# Side-chain changes in a minibinder against a bacterial DUF1854 protein

The target is a bacterial DUF1854 domain-containing protein, with the sequence: MSTARGYSYQDFLLDPAQMSFSRSERGSLILTLDGQDYTDLKVRRAFPLEEAAHYIGVFAANGDEIGLLEDPQQLDANSRQALLDELDKVYFHPVITAFNSLDEEFGVLRGEIETTSGRRQLEIRGYRTNVRMLSQGRAIVEDVDGNRYLIEDWRTLPQQTREILGL

The starting design is a 65-residue minibinder: SIEELLREVEALSKDGISGEEMAYYPREYIRDNPGASDEKIIDVIRRWALVAEEYIKRKEERRRQ

This is the structural model for those sequences.
Amino acid sequence: MSTARGYSYQDFLLDPAQMSFSRSERGSLILTLDGQDYTDLKVRRAFPLEEAAHYIGVFAANGDEIGLLEDPQQLDANSRQALLDELDKVYFHPVITAFNSLDEEFGVLRGEIETTSGRRQLEIRGYRTNVRMLSQGRAIVEDVDGNRYLIEDWRTLPQQTREILGL
Amino acid sequence: SIEELLREVEALSKDGISGEEMAYYPREYIRDNPGASDEKIIDVIRRWALVAEEYIKRKEERRRQ
Repeated sequence: MSTARGYSYQDFLLDPAQMSFSRSERGSLILTLDGQDYTDLKVRRAFPLEEAAHYIGVFAANGDEIGLLEDPQQLDANSRQALLDELDKVYFHPVITAFNSLDEEFGVLRGEIETTSGRRQLEIRGYRTNVRMLSQGRAIVEDVDGNRYLIEDWRTLPQQTREILGL
Repeated sequence: SIEELLREVEALSKDGISGEEMAYYPREYIRDNPGASDEKIIDVIRRWALVAEEYIKRKEERRRQ
């Protein structure tokens, strides 16, 4: 996309009245916009924790930006449900309630954690990029399998745990 | 450079949202699209800086009213 276009916030906005979301037979998200279908659509929250209900980025399968949806509530009911279900899949993060163990060897973290979705074995490679701080003491942890976990307040973790995580 | 642009996005931070959360989406885009060109990544960062600026502007306007 040319640098001469799309620099205005208003140019980025999508019209919810011209949008519908649906699912393919295999379950992938489809957007119909102005009579054109985009298959294998990607959707992302701009502010996943602070403003999760608004500002949804919409991308084609190849990573090209389609635009921004400010408010999913303005979609028809079926489209809204399909979009919200997809966002739930992307951003479902079990909350870590305890680290039963955690050790580091050669830049790989391994441990056992308790989460709101049960006990899990954790392996993090490259923890400096896969343990990310958010606002108000929150952090996101991603394991080698792509599973994401939320730490609600890393400041309450034991000092040894914080040091191993780089928090 | 991309890292310089990410630092500019992080510098947009205000009370209640960290610089790392401001840049969370562009960093996720880079991770999700390993084959993306630098030009495409830069365009994504610039557009999401507009979203961040608008969000902050609206948050400040609400606080004044």

The binder's second and third helices cover a hydrophobic patch that includes target Y9, F12, F47, F59 and L68. Around it lie the basic target residues R44, R132 and R148 and the acidic D64, E65 and E70. All structures and effects on binding described here are computed rather than measured.

Each variant is made from, and compared with, the best design so far, called the template. Residues belong to the binder unless assigned to the target.

## 1. E21A, A52G and E54N

E21, in helix 2, hydrogen-bonds to target S135 and the backbone of target L49 and E50. In helix 3, A52 grazes target F47 and E54 rests against target Y9. Together, the changes leave predicted affinity essentially unaltered, and the template stands.

A21 loses the hydrogen bonds but also removes a negative charge beside target E50, while N54 hydrogen-bonds to target Y9 and Y55. Gains and losses may cancel.

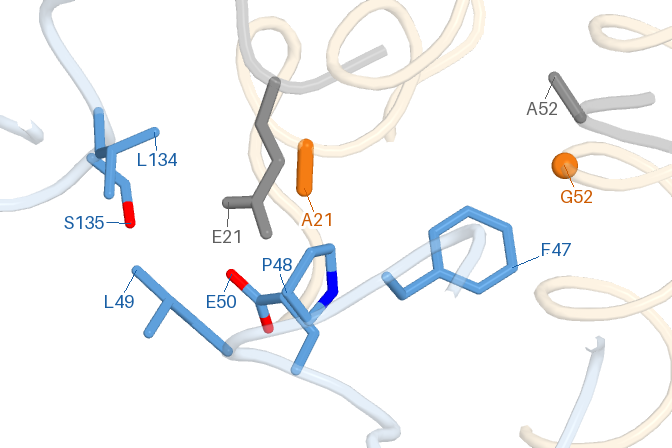
E21A and A52G near target F47, L49 and E50, with old side chains in gray, new ones in orange and target residues in blue. Each close-up shows one of several predicted models, with close polar atoms joined by dashes; the description keeps to bonds found in a majority of the models.

## 2. E28S, K40E and R47H

E28, K40 and R47 form salt bridges with target R148, D64 and E65, respectively. In summary, the predicted effect is neutral, and the changes are not kept.

All these bridges disappear, and E40 faces a like charge. However, H47 hydrogen-bonds to target E65 and lies against target Y7 and F12, while E20 pairs with target R132. The original bridges appear replaceable.

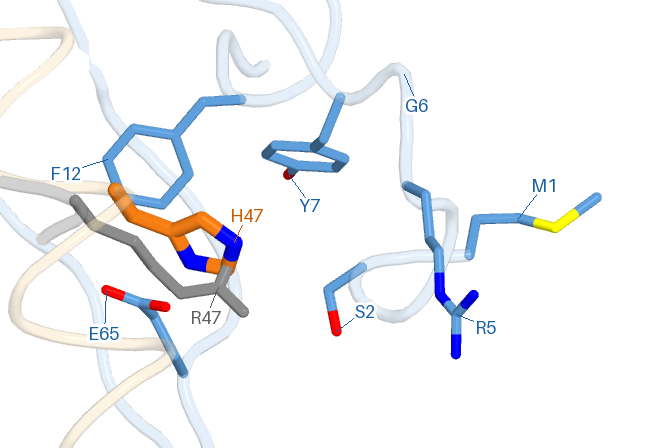
R47H beside target Y7, F12 and E65.

## 3. D32K and E54I

D32 pairs with target R44, and E54 touches target Y9. Predicted affinity for this variant goes down, so it is set aside.

The binder shifts, and K32 finds no stable partner. I54 reaches target Y9, L13 and L68, but the added hydrophobic contact may not repay the loss of an acid opposite an arginine.

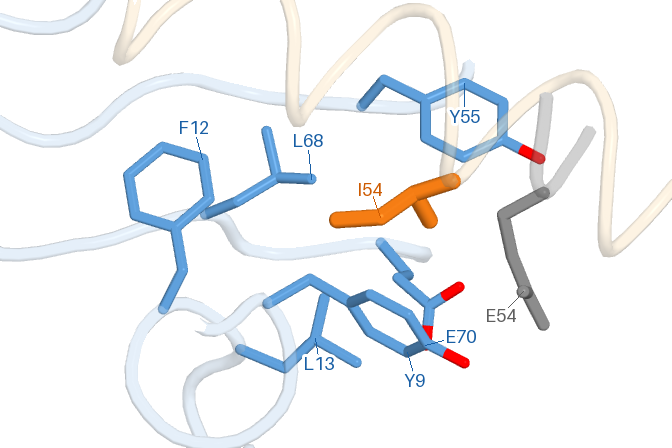
E54I among target Y9, L13 and L68.

## 4. I17M

I17, in the loop before helix 2, leans on target E50. I17M likely leaves complex formation unaffected, and the template is unchanged.

The methionine only brushes target E50 and S135, suggesting that this peripheral contact contributes little.

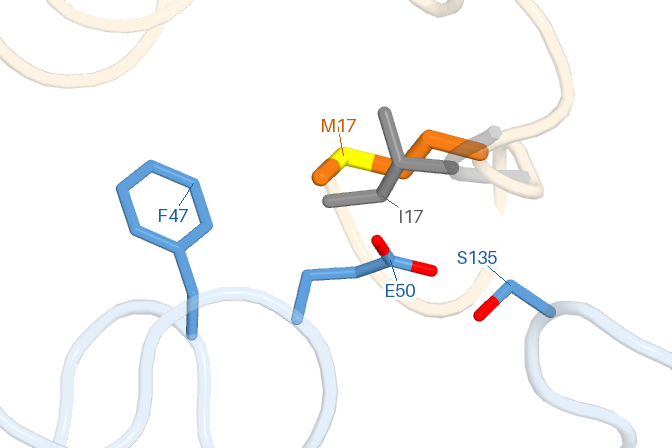
I17M near target E50 and S135.

## 5. L50Q

L50, in helix 3, sits against target Y7 and S8. L50Q gives no appreciable change in predicted binding and is not adopted.

Glutamine keeps only a light touch on these residues. The position may be exposed enough to tolerate a polar group.

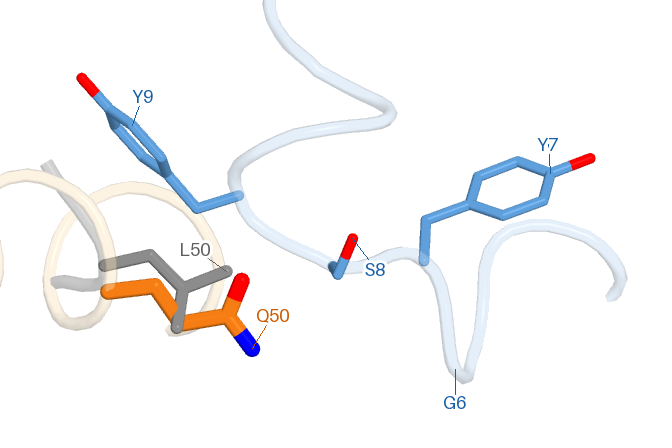
L50Q alongside target Y7, S8 and Y9.

## 6. Y25R

Y25, in helix 2, lies against target R44 and F59. The Y25R change increases the binder's predicted affinity, and this variant becomes the template.

R25 retains the contact with target F59, and E21 now meets target F47 while losing its bond to target S135. A flexible side chain may let the helix settle differently, though the contacts offer no clear explanation.

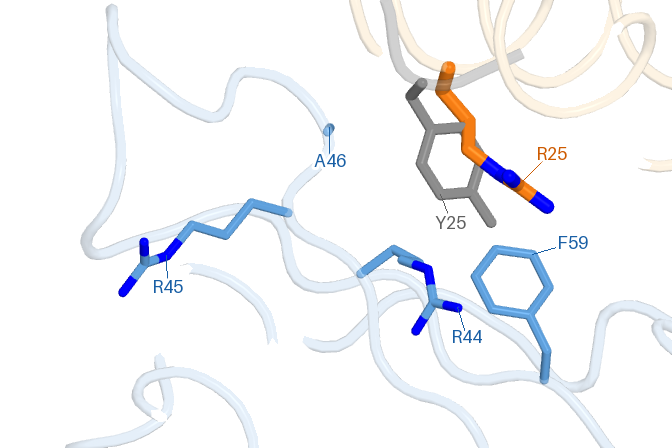
Y25R near target R44, A46 and F59.

## 7. M22L and R46N

M22, in helix 2, touches target F47, whereas R46, in helix 3, has no consistent partner in this template. The overall prediction is an improvement, and both changes are carried forward.

L22 only skims target F47, N46 meets target R5, and E20 and Y24 close onto target L49. Removing a positive charge near target R5 may help, as may the extra burial of the target's leucine, but neither change is tested alone.

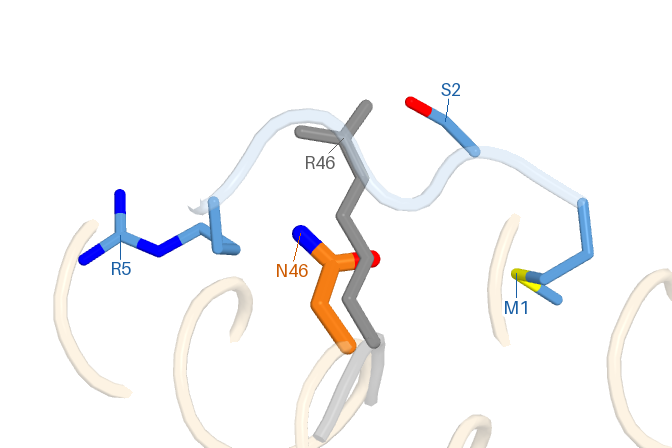
R46N near target M1, S2 and R5.

## 8. L22I and R47N

L22 lightly touches target F47, while R47 lies along target Y7 and F12 and pairs with target E65. Predicted affinity falls sharply, and the template is retained.

I22 makes no lasting contact. N47 hydrogen-bonds to target Y7 and E65 but forms no salt bridge, and E20 and Y24 leave target L49. Since histidine was tolerated at 47, lost charge alone is an unlikely explanation; asparagine may be too small, or isoleucine may fit poorly.

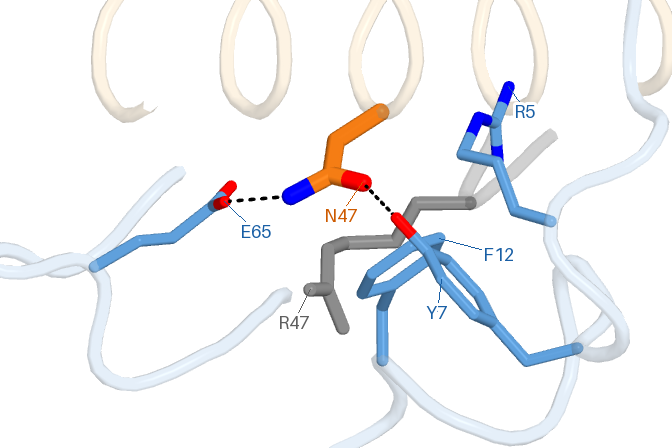
R47N beside target Y7, F12 and E65.

## 9. E8A and L50M

E8, in helix 1, grazes target M1, and L50 contacts target T3, Y7 and S8. The pair likely disfavors complex formation strongly and is discarded.

A8 is out of contact, and M50 lies toward target S8, Y9 and F12. The contacts with target L49 gained in variant 7 vanish, as does that with target R5. Methionine may reseat the binder, although E8A could also be responsible.

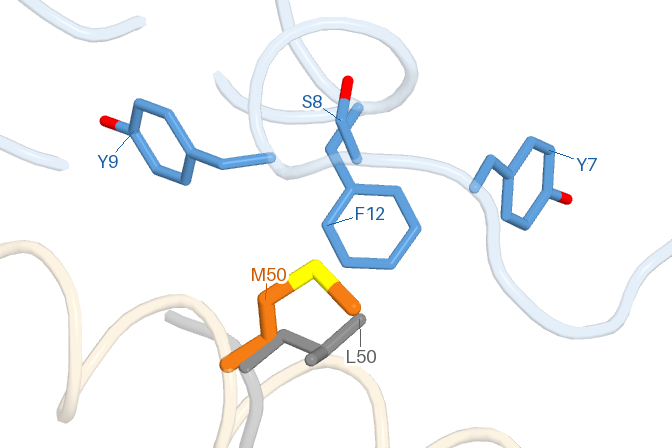
L50M near target Y7, Y9 and F12, with the old binder overlaid on the new pose.

## 10. K59G

K59, late in helix 3, makes only glancing contact with target E50. K59G yields a worse predicted binder, so the lysine stays.

G59 has no partner, and E20 and Y24 again lose target L49. Glycine tends to destabilize helices, and the change also removes a positive charge near an acidic target loop; either could matter.

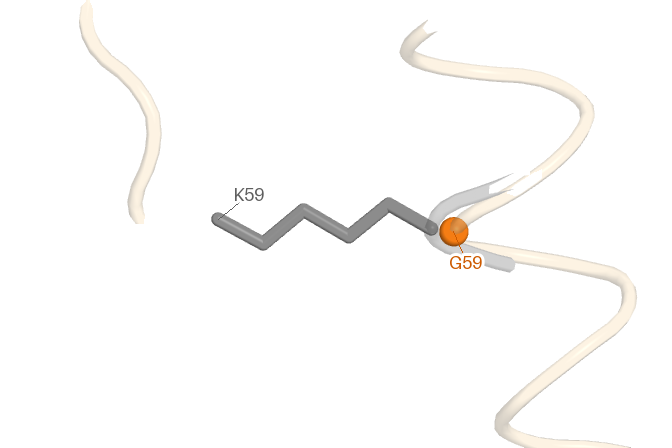
K59G, with the old binder overlaid on the new pose and no target residue close enough to draw.

## 11. V9E and R25Y

V9, in helix 1, touches target M1, while R25 lies against target F59 and the like-charged target R44. These changes decrease predicted affinity and are not retained.

E9 makes no steady contact. Y25 touches the same residues as the arginine, and some starting contacts return, but E20 and Y24 lose target L49. The result agrees with the preference for arginine in variant 6, though V9E may contribute.

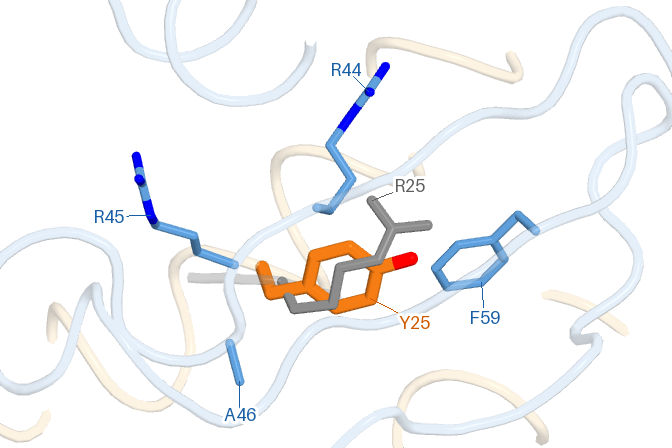
R25Y near target R44 and F59, with the old binder overlaid on the new pose.

## 12. V51L, E53D and R62M

V51 nestles among target Y9, F12, F47, Y55 and L68. E53 brushes target M1 and T3, and R62 brushes target E51. In sum, the prediction is a major setback, and the template stands.

D53 and M62 make little or no contact. L51 loses target F12, and W48 loses both that residue and its hydrogen bond to target E65. Leucine may be too large for this pocket, though the other changes cannot be excluded.

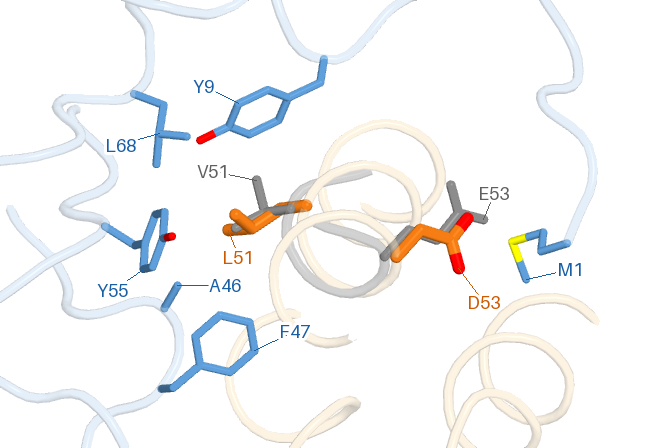
V51L and E53D with target M1, Y9, F47, Y55 and L68, the old binder overlaid on the new pose.

## 13. A49V and E54W

In helix 3, A49 touches target M1 and E54 touches target Y9. Predicted affinity drops steeply, and neither change is kept.

V49 meets target R5, and W54 spreads across target Y9, Y55 and E70, while E20 loses target L49. As in variant 3, a hydrophobic residue at 54 adds contact in a poorer design. The site may prefer polar groups, but valine's low helix propensity is another possible cause.

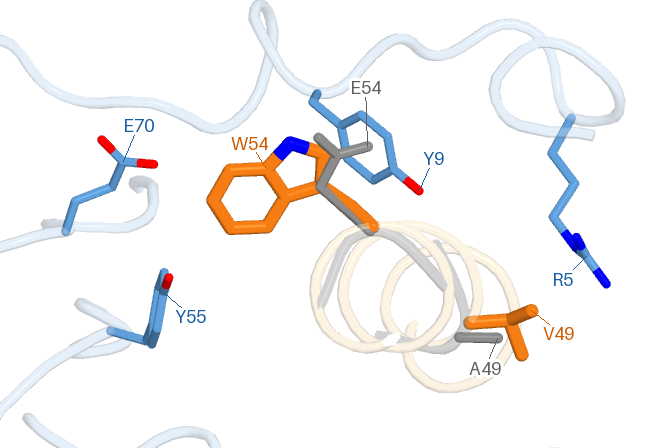
E54W and A49V near target R5, Y9, Y55 and E70, with the old binder overlaid on the new pose.

## 14. D32E and R62E

In the present template, D32 only just reaches target R44, and R62 grazes target E51. These changes likely favor complex formation, and both enter the template.

E32 restores the salt bridge to target R44, plausibly because glutamate is one methylene longer. E62 has no stable partner, so any contribution from it is probably indirect. E28 also gains a hydrogen bond to target Y91, while K40 loses its bridge to target D64.

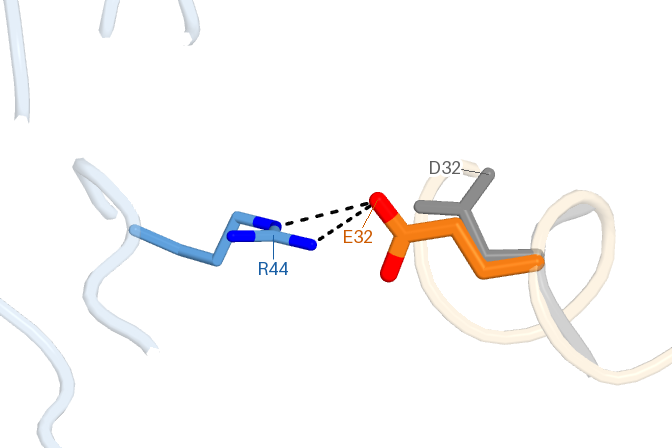
D32E opposite target R44, with the old binder overlaid on the new pose.

## 15. E28R, A52K and R58W

E28 contacts target R44 and Y91, A52 sits against target F47, and R58 pairs with target E70. The result is predicted to be a much worse binder and is dropped.

R28 places a positive charge beside target R44, and K52 hardly touches target F47. W58 gives up its salt bridge to rest on target E51 and H54. Each is a plausible liability, and their effects cannot be separated.

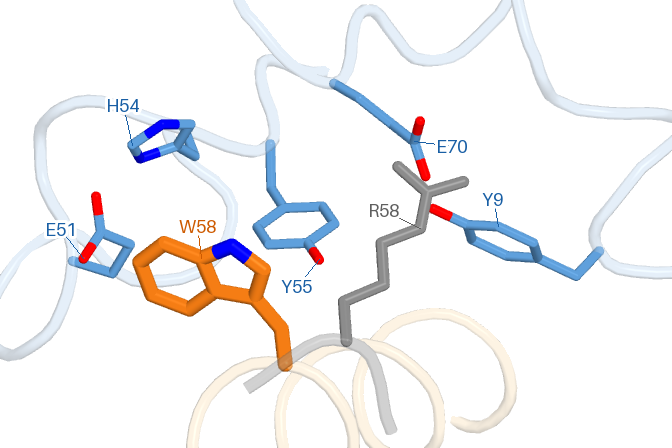
R58W near target E51, H54 and E70.

## 16. L22V and R47K

L22 skims target F47, while R47 engages target Y7, F12 and E65. The changes do not appreciably alter predicted affinity, and the template remains.

V22 keeps a light contact, and K47 preserves the salt bridge and the contact with target Y7. A long basic residue seems sufficient at 47. Valine's tolerance also suggests that branching at 22 was not, by itself, the problem in variant 8.

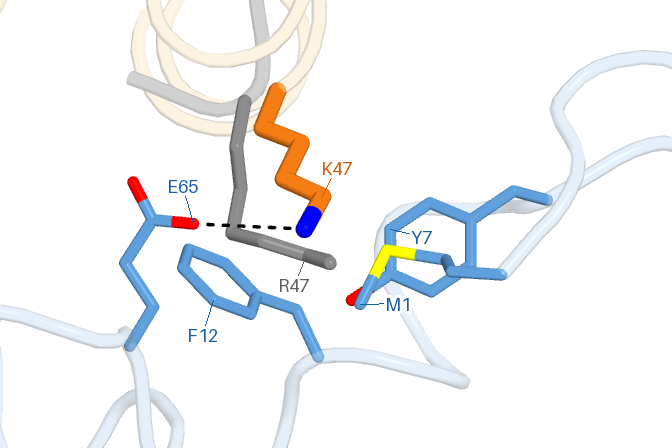
R47K beside target Y7, F12 and E65.

## 17. E28Q, V44F and W48S

E28 touches target R44 and Y91, and V44 grazes target E65. W48 covers target F12, A46, G57, F59 and L68 and hydrogen-bonds to target E65. On balance, the prediction is an improvement, and all three changes pass into the template.

S48 has no steady contact, but F44 now lies against target F59 and E65, and Q28 stays on target R44. R25 reaches target A46 and pairs with target E65, and K40 regains target D64. Removing the tryptophan may open room for the arginine while phenylalanine supplies aromatic contact, although no variant isolates these effects.

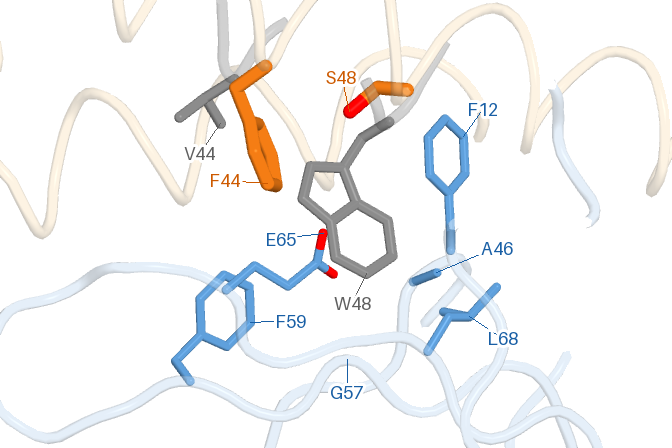
W48S and V44F near target A46, F59, E65 and L68.

## 18. E21W

E21 rests on target F47 and L49 and hydrogen-bonds to the backbone of target L49 and E50. Predicted affinity for E21W goes down markedly, so glutamate is retained.

W21 lies against target P48 and L134 without those hydrogen bonds, and E20 and Y24 lose target L49. Because alanine was tolerated in variant 1, bulk that displaces the helix is a likelier cause than the missing bonds alone.

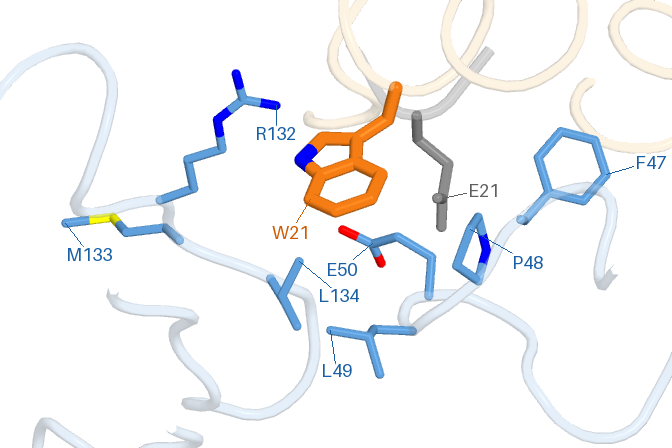
E21W near target P48, L49 and L134.

## The final design and the target's preferences

The best design is variant 17, which carries M22L, Y25R, E28Q, D32E, V44F, R46N, W48S and R62E. It is predicted to bind far better than the starting design, with a confidently modelled interface.

Final sequence: SIEELLREVEALSKDGISGEELAYRPRQYIRENPGASDEKIIDFINRSALVAEEYIKRKEEERRQ

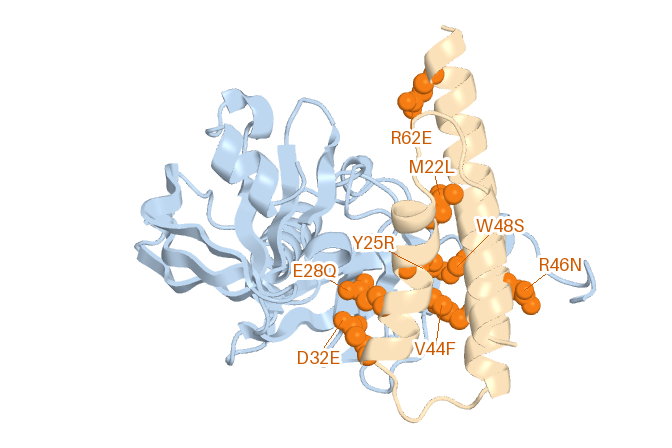
The final complex, with the target in pale blue, the binder in pale orange and side chains that differ from the start as orange spheres.

The predictions favor a compact hydrophobic residue, V51, among target Y9, F12, F47 and L68, with Y55 also covering target F47. They favor an aromatic at 44 against target F59, combined with a small residue at 48. In helix 2, E20 and Y24 enclose target L49, a contact weakened in many poorer variants, while E21 binds the adjacent backbone.

Around this core, the favored charges complement the target: arginine at 25 and arginine or lysine at 47 near target E65, glutamate at 32 opposite target R44, and basic residues at 58 and 59 near target E70 and E51.

Tryptophan at 21 and glycine at 59 are each predicted to weaken binding. With less certainty, since they were tested in combination, the predictions also argue against positive charge at 28 or 32, asparagine at 47, methionine at 50, a larger residue at 51, and bulky hydrophobic groups at 54 or 58.